# Variants of an antibody Fv against a Cupriavidus ABM domain-containing protein

Target, an ABM domain-containing protein from Cupriavidus: MIKEIAQITIKPGMDKQFEHGVSQATPLFLRSHGCHGVQLFRSIEQPDQYTLVVDWETVDDHMVLFRESPEFQQWRGLVAETFAAPPHVHHESKVL

Starting Fv, numbered sequentially along each chain: VH: EVTLKESGPALVKPTQTLTLTCTFSGFSLSTSIVSVGWIRQPPGKALEWLANIHYRDYKRYNPSLKNRLTISKDTSKNQVVLTMTNMDPVDTATYYCARIPDGKFDVWGQGTMVTVSS VL: DIQMTQSPSSLSASVGDRVTITCLASEDIAFELAWYQQKPGKAPKLLIYATIYLQSGVPSRFSGSGSGTDYTLTISSLQPEDFATYYCQQYFKTPWTFGGGTKVEIK

Predicted structure:
């Protein structure tokens, strides 16, 4: 089990549109092979910045299967307009 | 240092099958989260992605060529092999292999020119 | 398939000029755009990925910008070694596709 960590900066005034888009995208993630959870966090210090955390069984479930799926296209269609900059994406494993 | 090198025939006749081998070093498809794949460039023309194979053996093919392409790997030899069937003069191009982290081609081989003619 | 249209197809500029190359995608590619430099007889070299990030070893005079369907590569002060053809490439959706290229000639 690994975590996708996506750091996302949102255009001014589009925070509610982005949050709604992520809410609508949650089923797309959860029906994807190997996905076990989706959480969205908003930075307190920099409120235009969010962290999306997705639980995957493997990195390949995210970077190969999801990225090349119709669900990924739908996910980007729901949120891409709101991005101020390219998301920064990396993977972590839980150690505690 | 990461390197890739293409090998295969320089001349192929129409209808024959092309087999290209990519030999790479400086990374391993058994442990690195990357793909290795093939791109071609006809003389004076744009680049065209052909296929790639992931370290977990997931394969992707350009849909326009899917029925003509087969990609495989031999991780013990650090090799990736592309087979392309039913070659035609329009397939004349320089063929490159490249390392592919997430759909972008960060390290390229020098390329091999393949001419298809009678 | 996502079509990538580059403009101009060629340009001439002097050393020290600011050069701008544009790339238009047929649909929104959400910043998943790379730029490559190719010199005659050589393989392409990755310059920029995710629209704005420089690949390691790429000079800071290269920069990228854009969003949605419209993307730009800028060379802030053209150098003699920048004579090459430049390609954009989307990696949002397979098949991954390239622009037709922009040839940059030094006057």
């Amino acid at each position: 089990m690994i975590k996708e960590i996506a750091q996302i900066t949102i255009k001014p005034g589009m925070d509610k549109q982005f949050e709604h888009g992520v809410s609508q995208a949650t089923p797309l993630f959860l029906r994807s092979h190997g996905c076990h959870g989706v959480q969205l966090f908003r930075s307190i210090e920099q409120p235009d910045q969010y962290t999306l955390v997705v639980d995957w069984e493997t990195v390949d479930d995210h970077m190969v299967l999801f990225r090349e799926s119709p669900e990924f296209q739908q996910w980007r269609g729901l949120v891409a307009e709101t991005f101020a900059a390219p998301p920064h994406v990396h993977h972590e494993s839980k150690v505690l | 240092e990461v390197t890739l090198k293409e090998s295969g025939p320089a001349l192929v006749k129409p209808t024959q099958t092309l087999t290209l081998t990519c030999t790479f070093s400086g990374f391993s498809l058994s442990t690195s989260i990357v793909s290795v794949g093939w791109i071609r460039q006809p003389p004076g023309k744009a680049l065209e992605w052909l296929a790639n194979i992931h370290y977990r053996d997931y394969k992707r093919y350009n849909p326009s060529l899917k029925n003509r392409l087969t990609i495989s790997k031999d991780t013990s030899k650090n090799q990736v092999v592309l087979t392309m069937t039913n070659m035609d003069p329009v397939d004349t191009a320089t063929y490159y292999c490249a390392r592919i982290p997430d759909g972008k081609f960060d390290v390229w081989g020098q390329g091999t020119m393949v001419t298809v003619s009678s | 398939d996502i079509q990538m249209t580059q403009s101009p197809s060629s340009l001439s500029a002097s050393v020290g000029d600011r050069v701008t190359i544009t790339c238009l995608a047929s649909e929104d590619i959400a910043f998943e755009l790379a730029w490559y430099q190719q010199k005659p007889g050589k393989a392409p070299k990755l310059l920029i990925y995710a629209t704005i990030y420089l690949q390691s070893g790429v000079p800071s005079r290269f920069s990228g910008s854009g969003s949605g369907t419209d993307y730009t590569l800028t060379i802030s002060s053209l150098q003699p070694e920048d004579f090459a053809t430049y390609y954009c490439q989307q990696y949002f959706k397979t098949p991954w596709t390239f622009g037709g290229g922009t040839k940059v000639e030094i006057k």

All structures and binding effects described here are computed predictions, not measurements.

## 1. VL F31M+F92T

VL F31M+F92T scores below the starting design, which remains the template. In the template, VL F31 in CDR-L1 lies against target loop residues F83, A85 and P86, while VL F92 in CDR-L3 covers target helix residues F72, Q73 and R76. The variant cannot be placed reliably on the target. Lost aromatic packing may be responsible, but the effects of the two mutations cannot be separated.

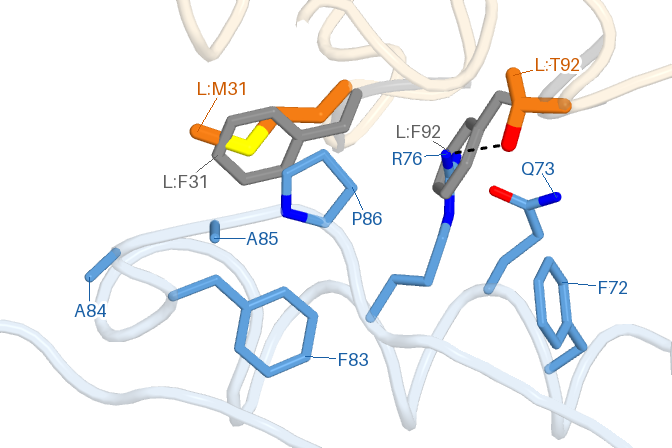
VL F31M+F92T near target F72, Q73, R76 and F83 to P86, with old side chains gray, new ones orange and target residues blue. In every panel, a dashed line is a polar contact in that particular model; the text counts only contacts that most of the models share.

## 2. VL T94L

The VL T94L variant scores above the template and replaces it. Threonine at this CDR-L3 position makes no consistent contact, whereas leucine reaches target E68. The longer side chain probably helps by covering the hydrocarbon part of the glutamate.

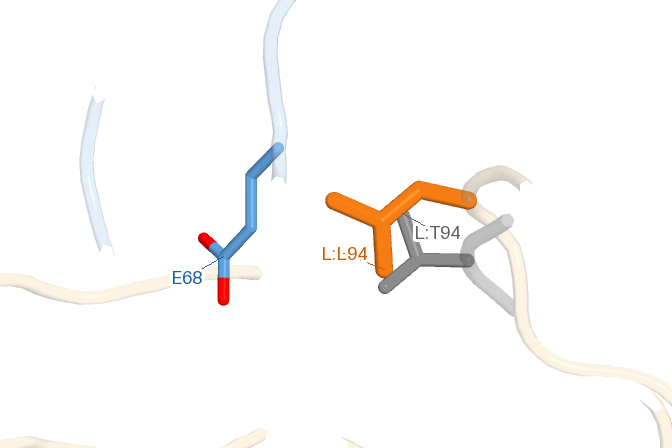
VL T94L beside target E68.

## 3. VH Y58R

With VH Y58R, the design scores below the template. The CDR-H2 tyrosine rests on target helix residues V64 and L65, but arginine retains only L65. A flexible, charged side chain appears to cover this hydrophobic patch less well than a ring does.

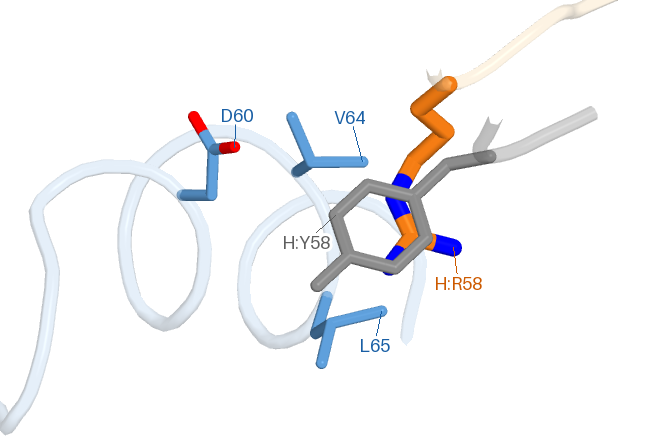
VH Y58R with target D60, V64 and L65.

## 4. VH R60M

VH R60M scores far below the template. The CDR-H2 arginine lies along target E68 and forms a salt bridge with it; with methionine, no dependable binding arrangement emerges. Methionine is long but neutral, which points to the missing charge pair as the cause.

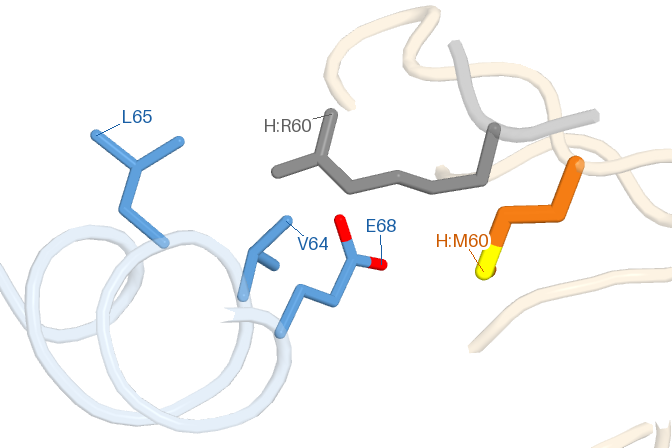
VH R60M near target V64, L65 and E68.

## 5. VL F31G

The variant carrying VL F31G scores far below the template. Glycine removes the ring that contacts target F83, A85 and P86, and the placement of the Fv becomes uncertain. This nonpolar contact seems to be an anchor, although added flexibility in CDR-L1 may also contribute.

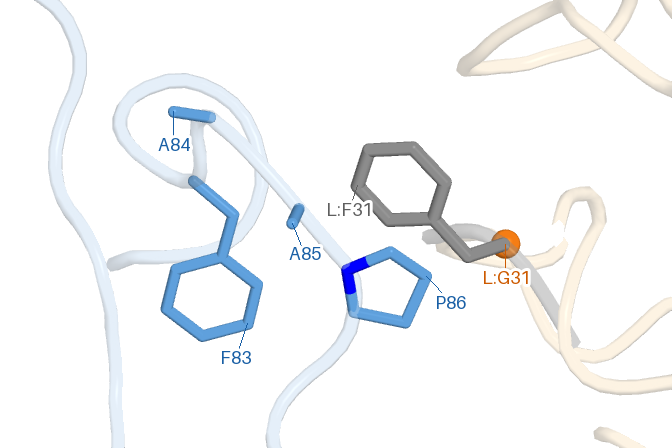
VL F31G beside target residues F83 to P86.

## 6. VH R56D

VH R56D yields a variant that scores far below the template. This CDR-H2 arginine sits against target D60, with which it also forms a salt bridge in the starting design. Aspartate gives no well-defined complex, plausibly because it brings a negative charge toward an acidic residue.

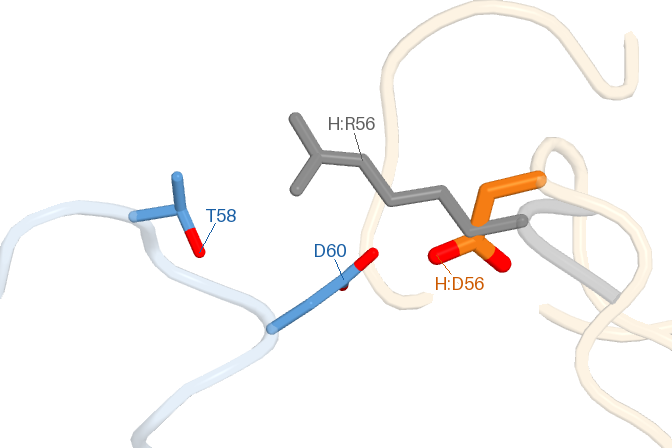
VH R56D near target T58 and D60.

## 7. VH H54T + VL Y91H

VH H54T + VL Y91H scores about level with the template and is not retained. In CDR-H2, threonine preserves the histidine's hydrogen bond and packing with target D60 but loses target V64. In CDR-L3, a glancing contact with target R67 becomes a hydrogen bond from the binder's backbone. Elsewhere, VH Y55 loses its hydrogen bond to target D60, and VL K93 leaves target Q73. The gain and losses may cancel.

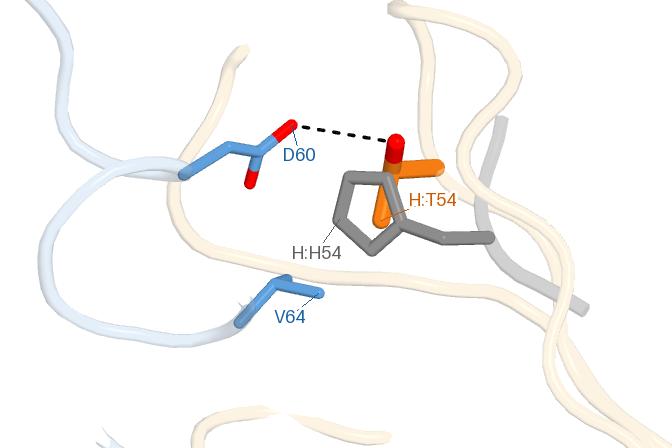
VH H54T with target D60 and V64.

## 8. VL Y53R

VL Y53R scores far above the template and is carried forward. The CDR-L2 tyrosine only grazes target strand residue H88. Arginine hydrogen-bonds to H88 and to the backbone of target P86 and P87, and lies against P86 and H88. Its reach and hydrogen-bond donors probably suit the backbone carbonyls of this proline-rich loop.

VL A50 also gains contact with target P86, and the VL Y91 backbone bonds to target R67. At target D60, VH S32 takes over hydrogen bonding from VH H54 and Y55.

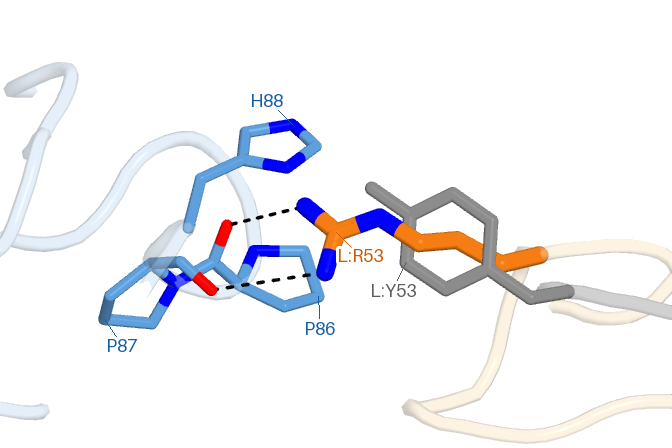
VL Y53R beside target P86, P87 and H88.

## 9. VH Y58R

Made alongside VL R53 and L94, VH Y58R scores far below the template. Tyrosine here touches target D60, V64 and L65, and arginine again keeps only L65. The contacts recently gained by VH S32, VL A50 and VL Y91 disappear. Although VH Y55 now meets target D60 and the VL A30 backbone bonds to target R76, the scattered losses suggest that the tyrosine helps seat the whole Fv.

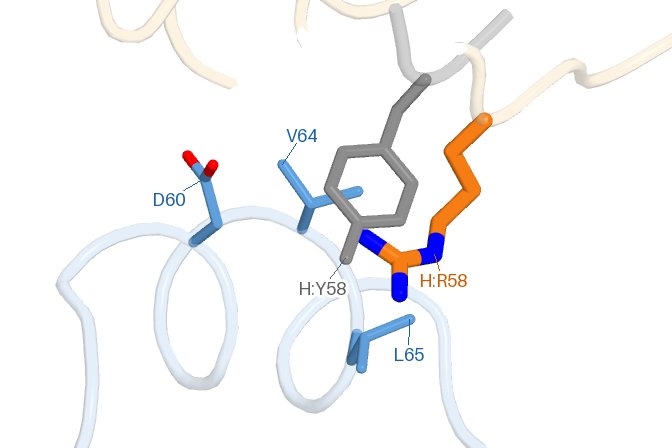
VH Y58R next to target D60, V64 and L65.

## 10. VL K93Y

The CDR-L3 variant VL K93Y scores below the template. Lysine and tyrosine both rest against target Q73, so the local contacts do not explain the drop. The hydrogen bond from VH S32 to target D60 is lost, perhaps because the bulky ring shifts the fit.

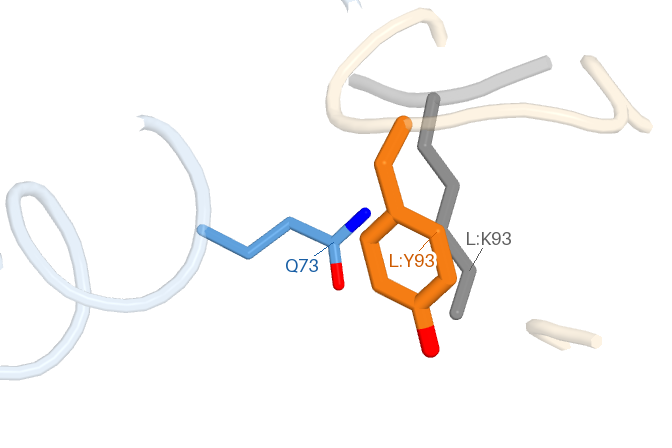
VL K93Y beside target Q73.

## 11. VL F92Q+L94H

VL F92Q+L94H scores above the template and takes its place. At VL 92, glutamine trades packing against target F72, Q73 and R76 for a hydrogen bond to Q73, while its backbone still bonds to target R67. VL H94 maintains the leucine's contact with target E68, and VL F31 gains target A84. Polar side chains may suit this largely polar helical surface, but neither mutation can be credited alone.

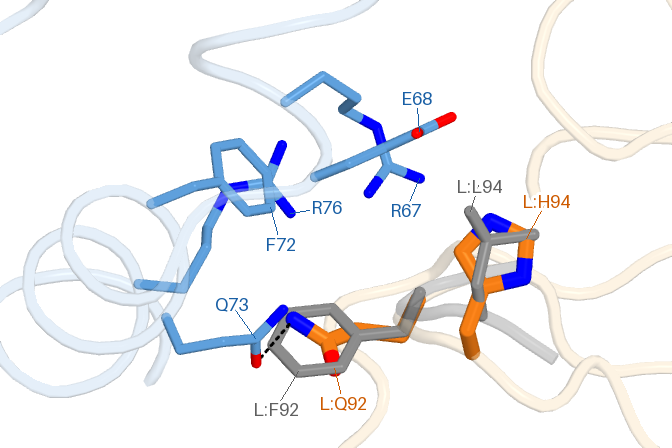
VL F92Q+L94H with target R67, E68, F72, Q73 and R76.

## 12. VL R53L+Q92D

With VL R53L+Q92D, the design scores far below the template, and its position on the target is unresolved. The leucine side chain cannot reproduce the arginine's hydrogen bonds to target P86, P87 and H88. Aspartate is shorter than the glutamine that bonds to target Q73 and lacks its side-chain donor. Either mutation, or both, could account for the result.

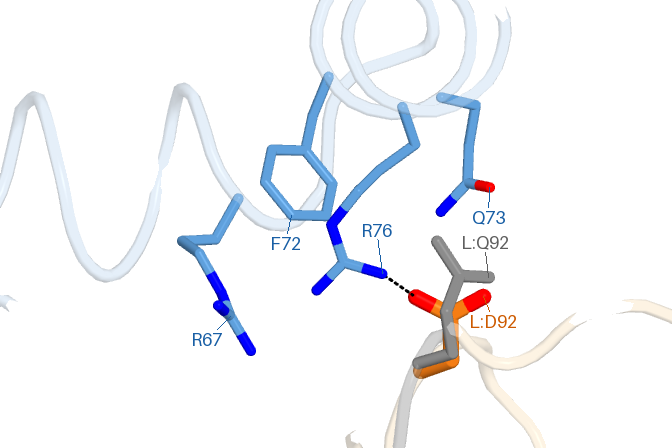
VL Q92D near target R67, F72, Q73 and R76.

## 13. VH R60D

The charge reversal VH R60D scores far below the template. The salt bridge with target E68 gives way to neighboring negative charges, which presumably repel. The backbone hydrogen bond from VL Q92 to target R67 is also lost.

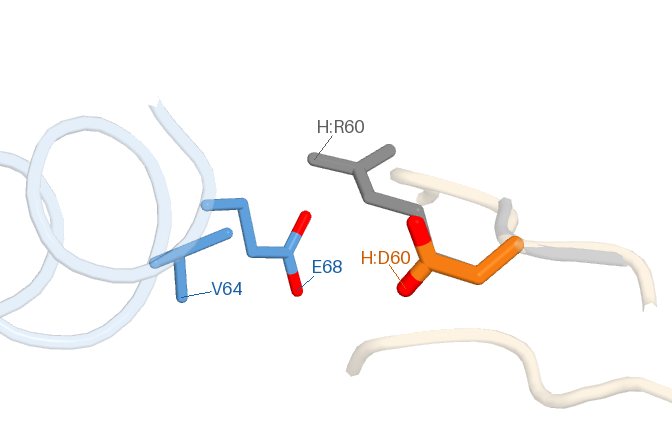
VH R60D with target V64 and E68.

## 14. VL K93N

VL K93N scores roughly even with the template, which keeps its lysine. Asparagine stays against target Q73 and adds a hydrogen bond to it. A positive charge thus seems unnecessary here, and the new bond may merely replace one made with water.

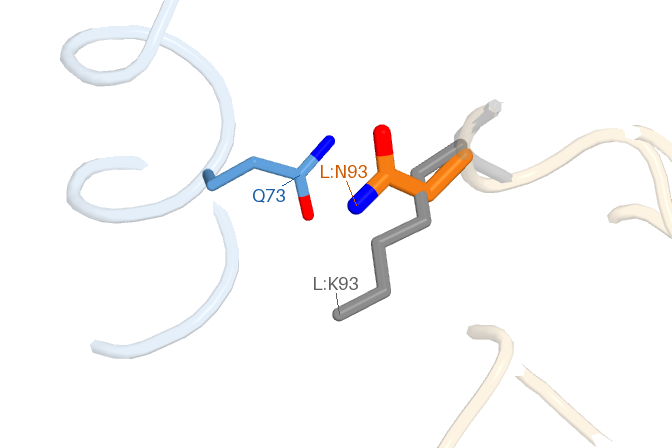
VL K93N next to target Q73.

## 15. VH I33W

The VH I33W variant scores about the same as the template and is not adopted. The CDR-H1 isoleucine only brushes target V59 and M63, whereas tryptophan presses against both and bonds through its backbone to target D60. The contacts do not explain why this closer fit brings no predicted benefit.

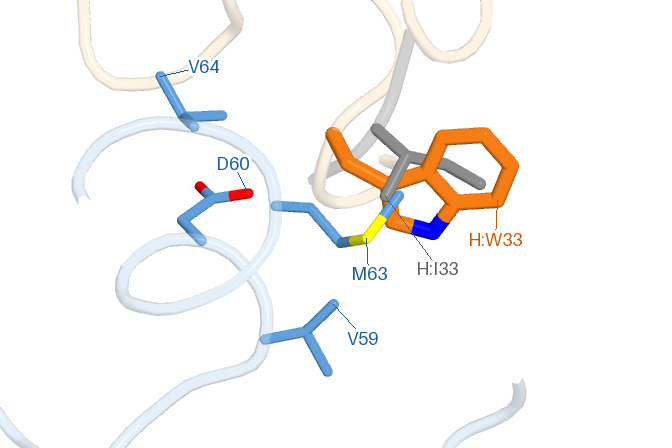
VH I33W near target V59, D60, M63 and V64.

## 16. VH R60Y

VH R60Y scores far below the template. Tyrosine lies against target V64 and E68 but cannot form the arginine's salt bridge. VH H54 and Y55 gain contacts with target D60, while VL Q92 loses its backbone bond to target R67. Together with the methionine and aspartate variants, this suggests that packing cannot substitute for positive charge at VH 60.

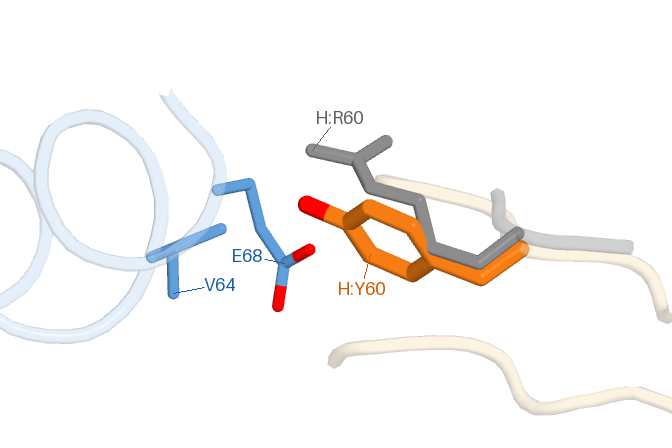
VH R60Y beside target V64 and E68.

## 17. VL F31W

With VL F31W, the variant scores below the template. Tryptophan covers target F83, A84, A85 and P86, just as phenylalanine does. Elsewhere, VL R53 gains packing against target P86 and VL K93 loses target Q73. These shifts offer no clear explanation, though the larger ring may fit the loop less well.

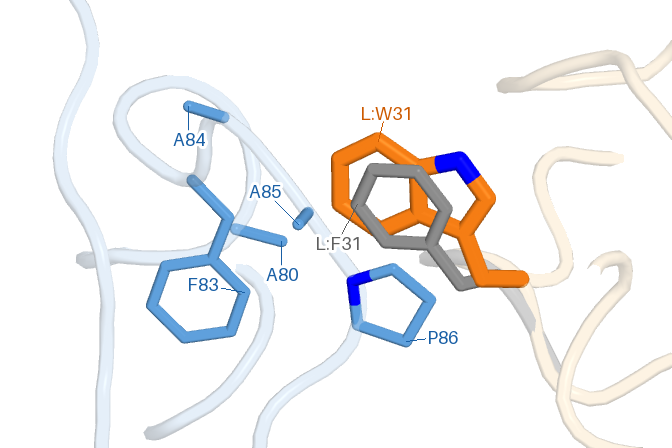
VL F31W with target A80 and F83 to P86.

## 18. VL I52L

VL I52L scores on a par with the template, which stays unchanged. Both side chains contact target P86 from CDR-L2, so this position appears to tolerate different branching in a nonpolar residue of the same size.

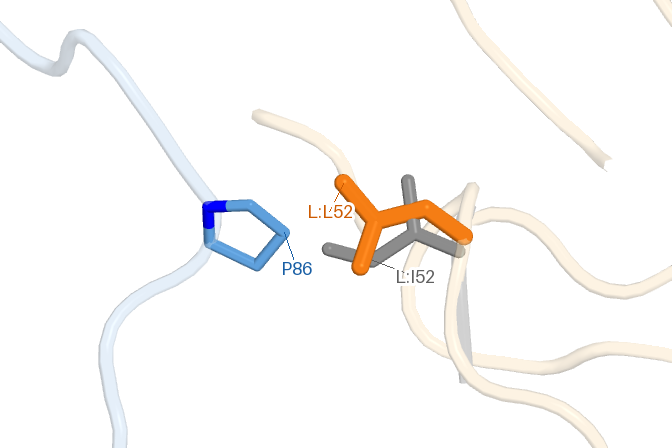
VL I52L beside target P86.

## The final design

The best design overall is variant 11, which differs from the start by VL Y53R+F92Q+T94H. It scores far above the starting design, and its interface is predicted with confidence.

Final sequences: VH: EVTLKESGPALVKPTQTLTLTCTFSGFSLSTSIVSVGWIRQPPGKALEWLANIHYRDYKRYNPSLKNRLTISKDTSKNQVVLTMTNMDPVDTATYYCARIPDGKFDVWGQGTMVTVSS VL: DIQMTQSPSSLSASVGDRVTITCLASEDIAFELAWYQQKPGKAPKLLIYATIRLQSGVPSRFSGSGSGTDYTLTISSLQPEDFATYYCQQYQKHPWTFGGGTKVEIK

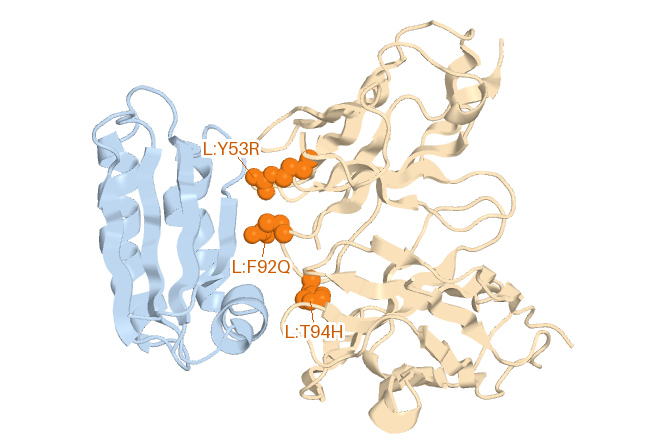
The final complex, with the target pale blue, the binder pale orange and side chains that differ from the start as orange spheres.

## What the predictions favor

At the target's acidic helical surface, the predictions favor arginine at VH 56 and VH 60, paired with target D60 and E68 respectively, and tyrosine at VH 58 over target V64 and L65. VH D102 forms a salt bridge with target R67, and VL E32 with target R67 and R76, although no variant tests either residue.

Along target F83 to H88, they favor phenylalanine at VL 31 for nonpolar packing and arginine at VL 53 for hydrogen bonding, the latter giving the largest predicted gain. In CDR-L3, VL Q92 and H94 are favored as a pair, facing target Q73 and E68.

The changes to avoid are acidic residues opposite target D60 or E68, neutral replacements for VH R60, arginine at VH 58, glycine or tryptophan at VL 31, and tyrosine at VL 93. VH I33W, VL I52L and VL K93N are tolerated without benefit, and added contacts alone do not ensure stronger predicted binding.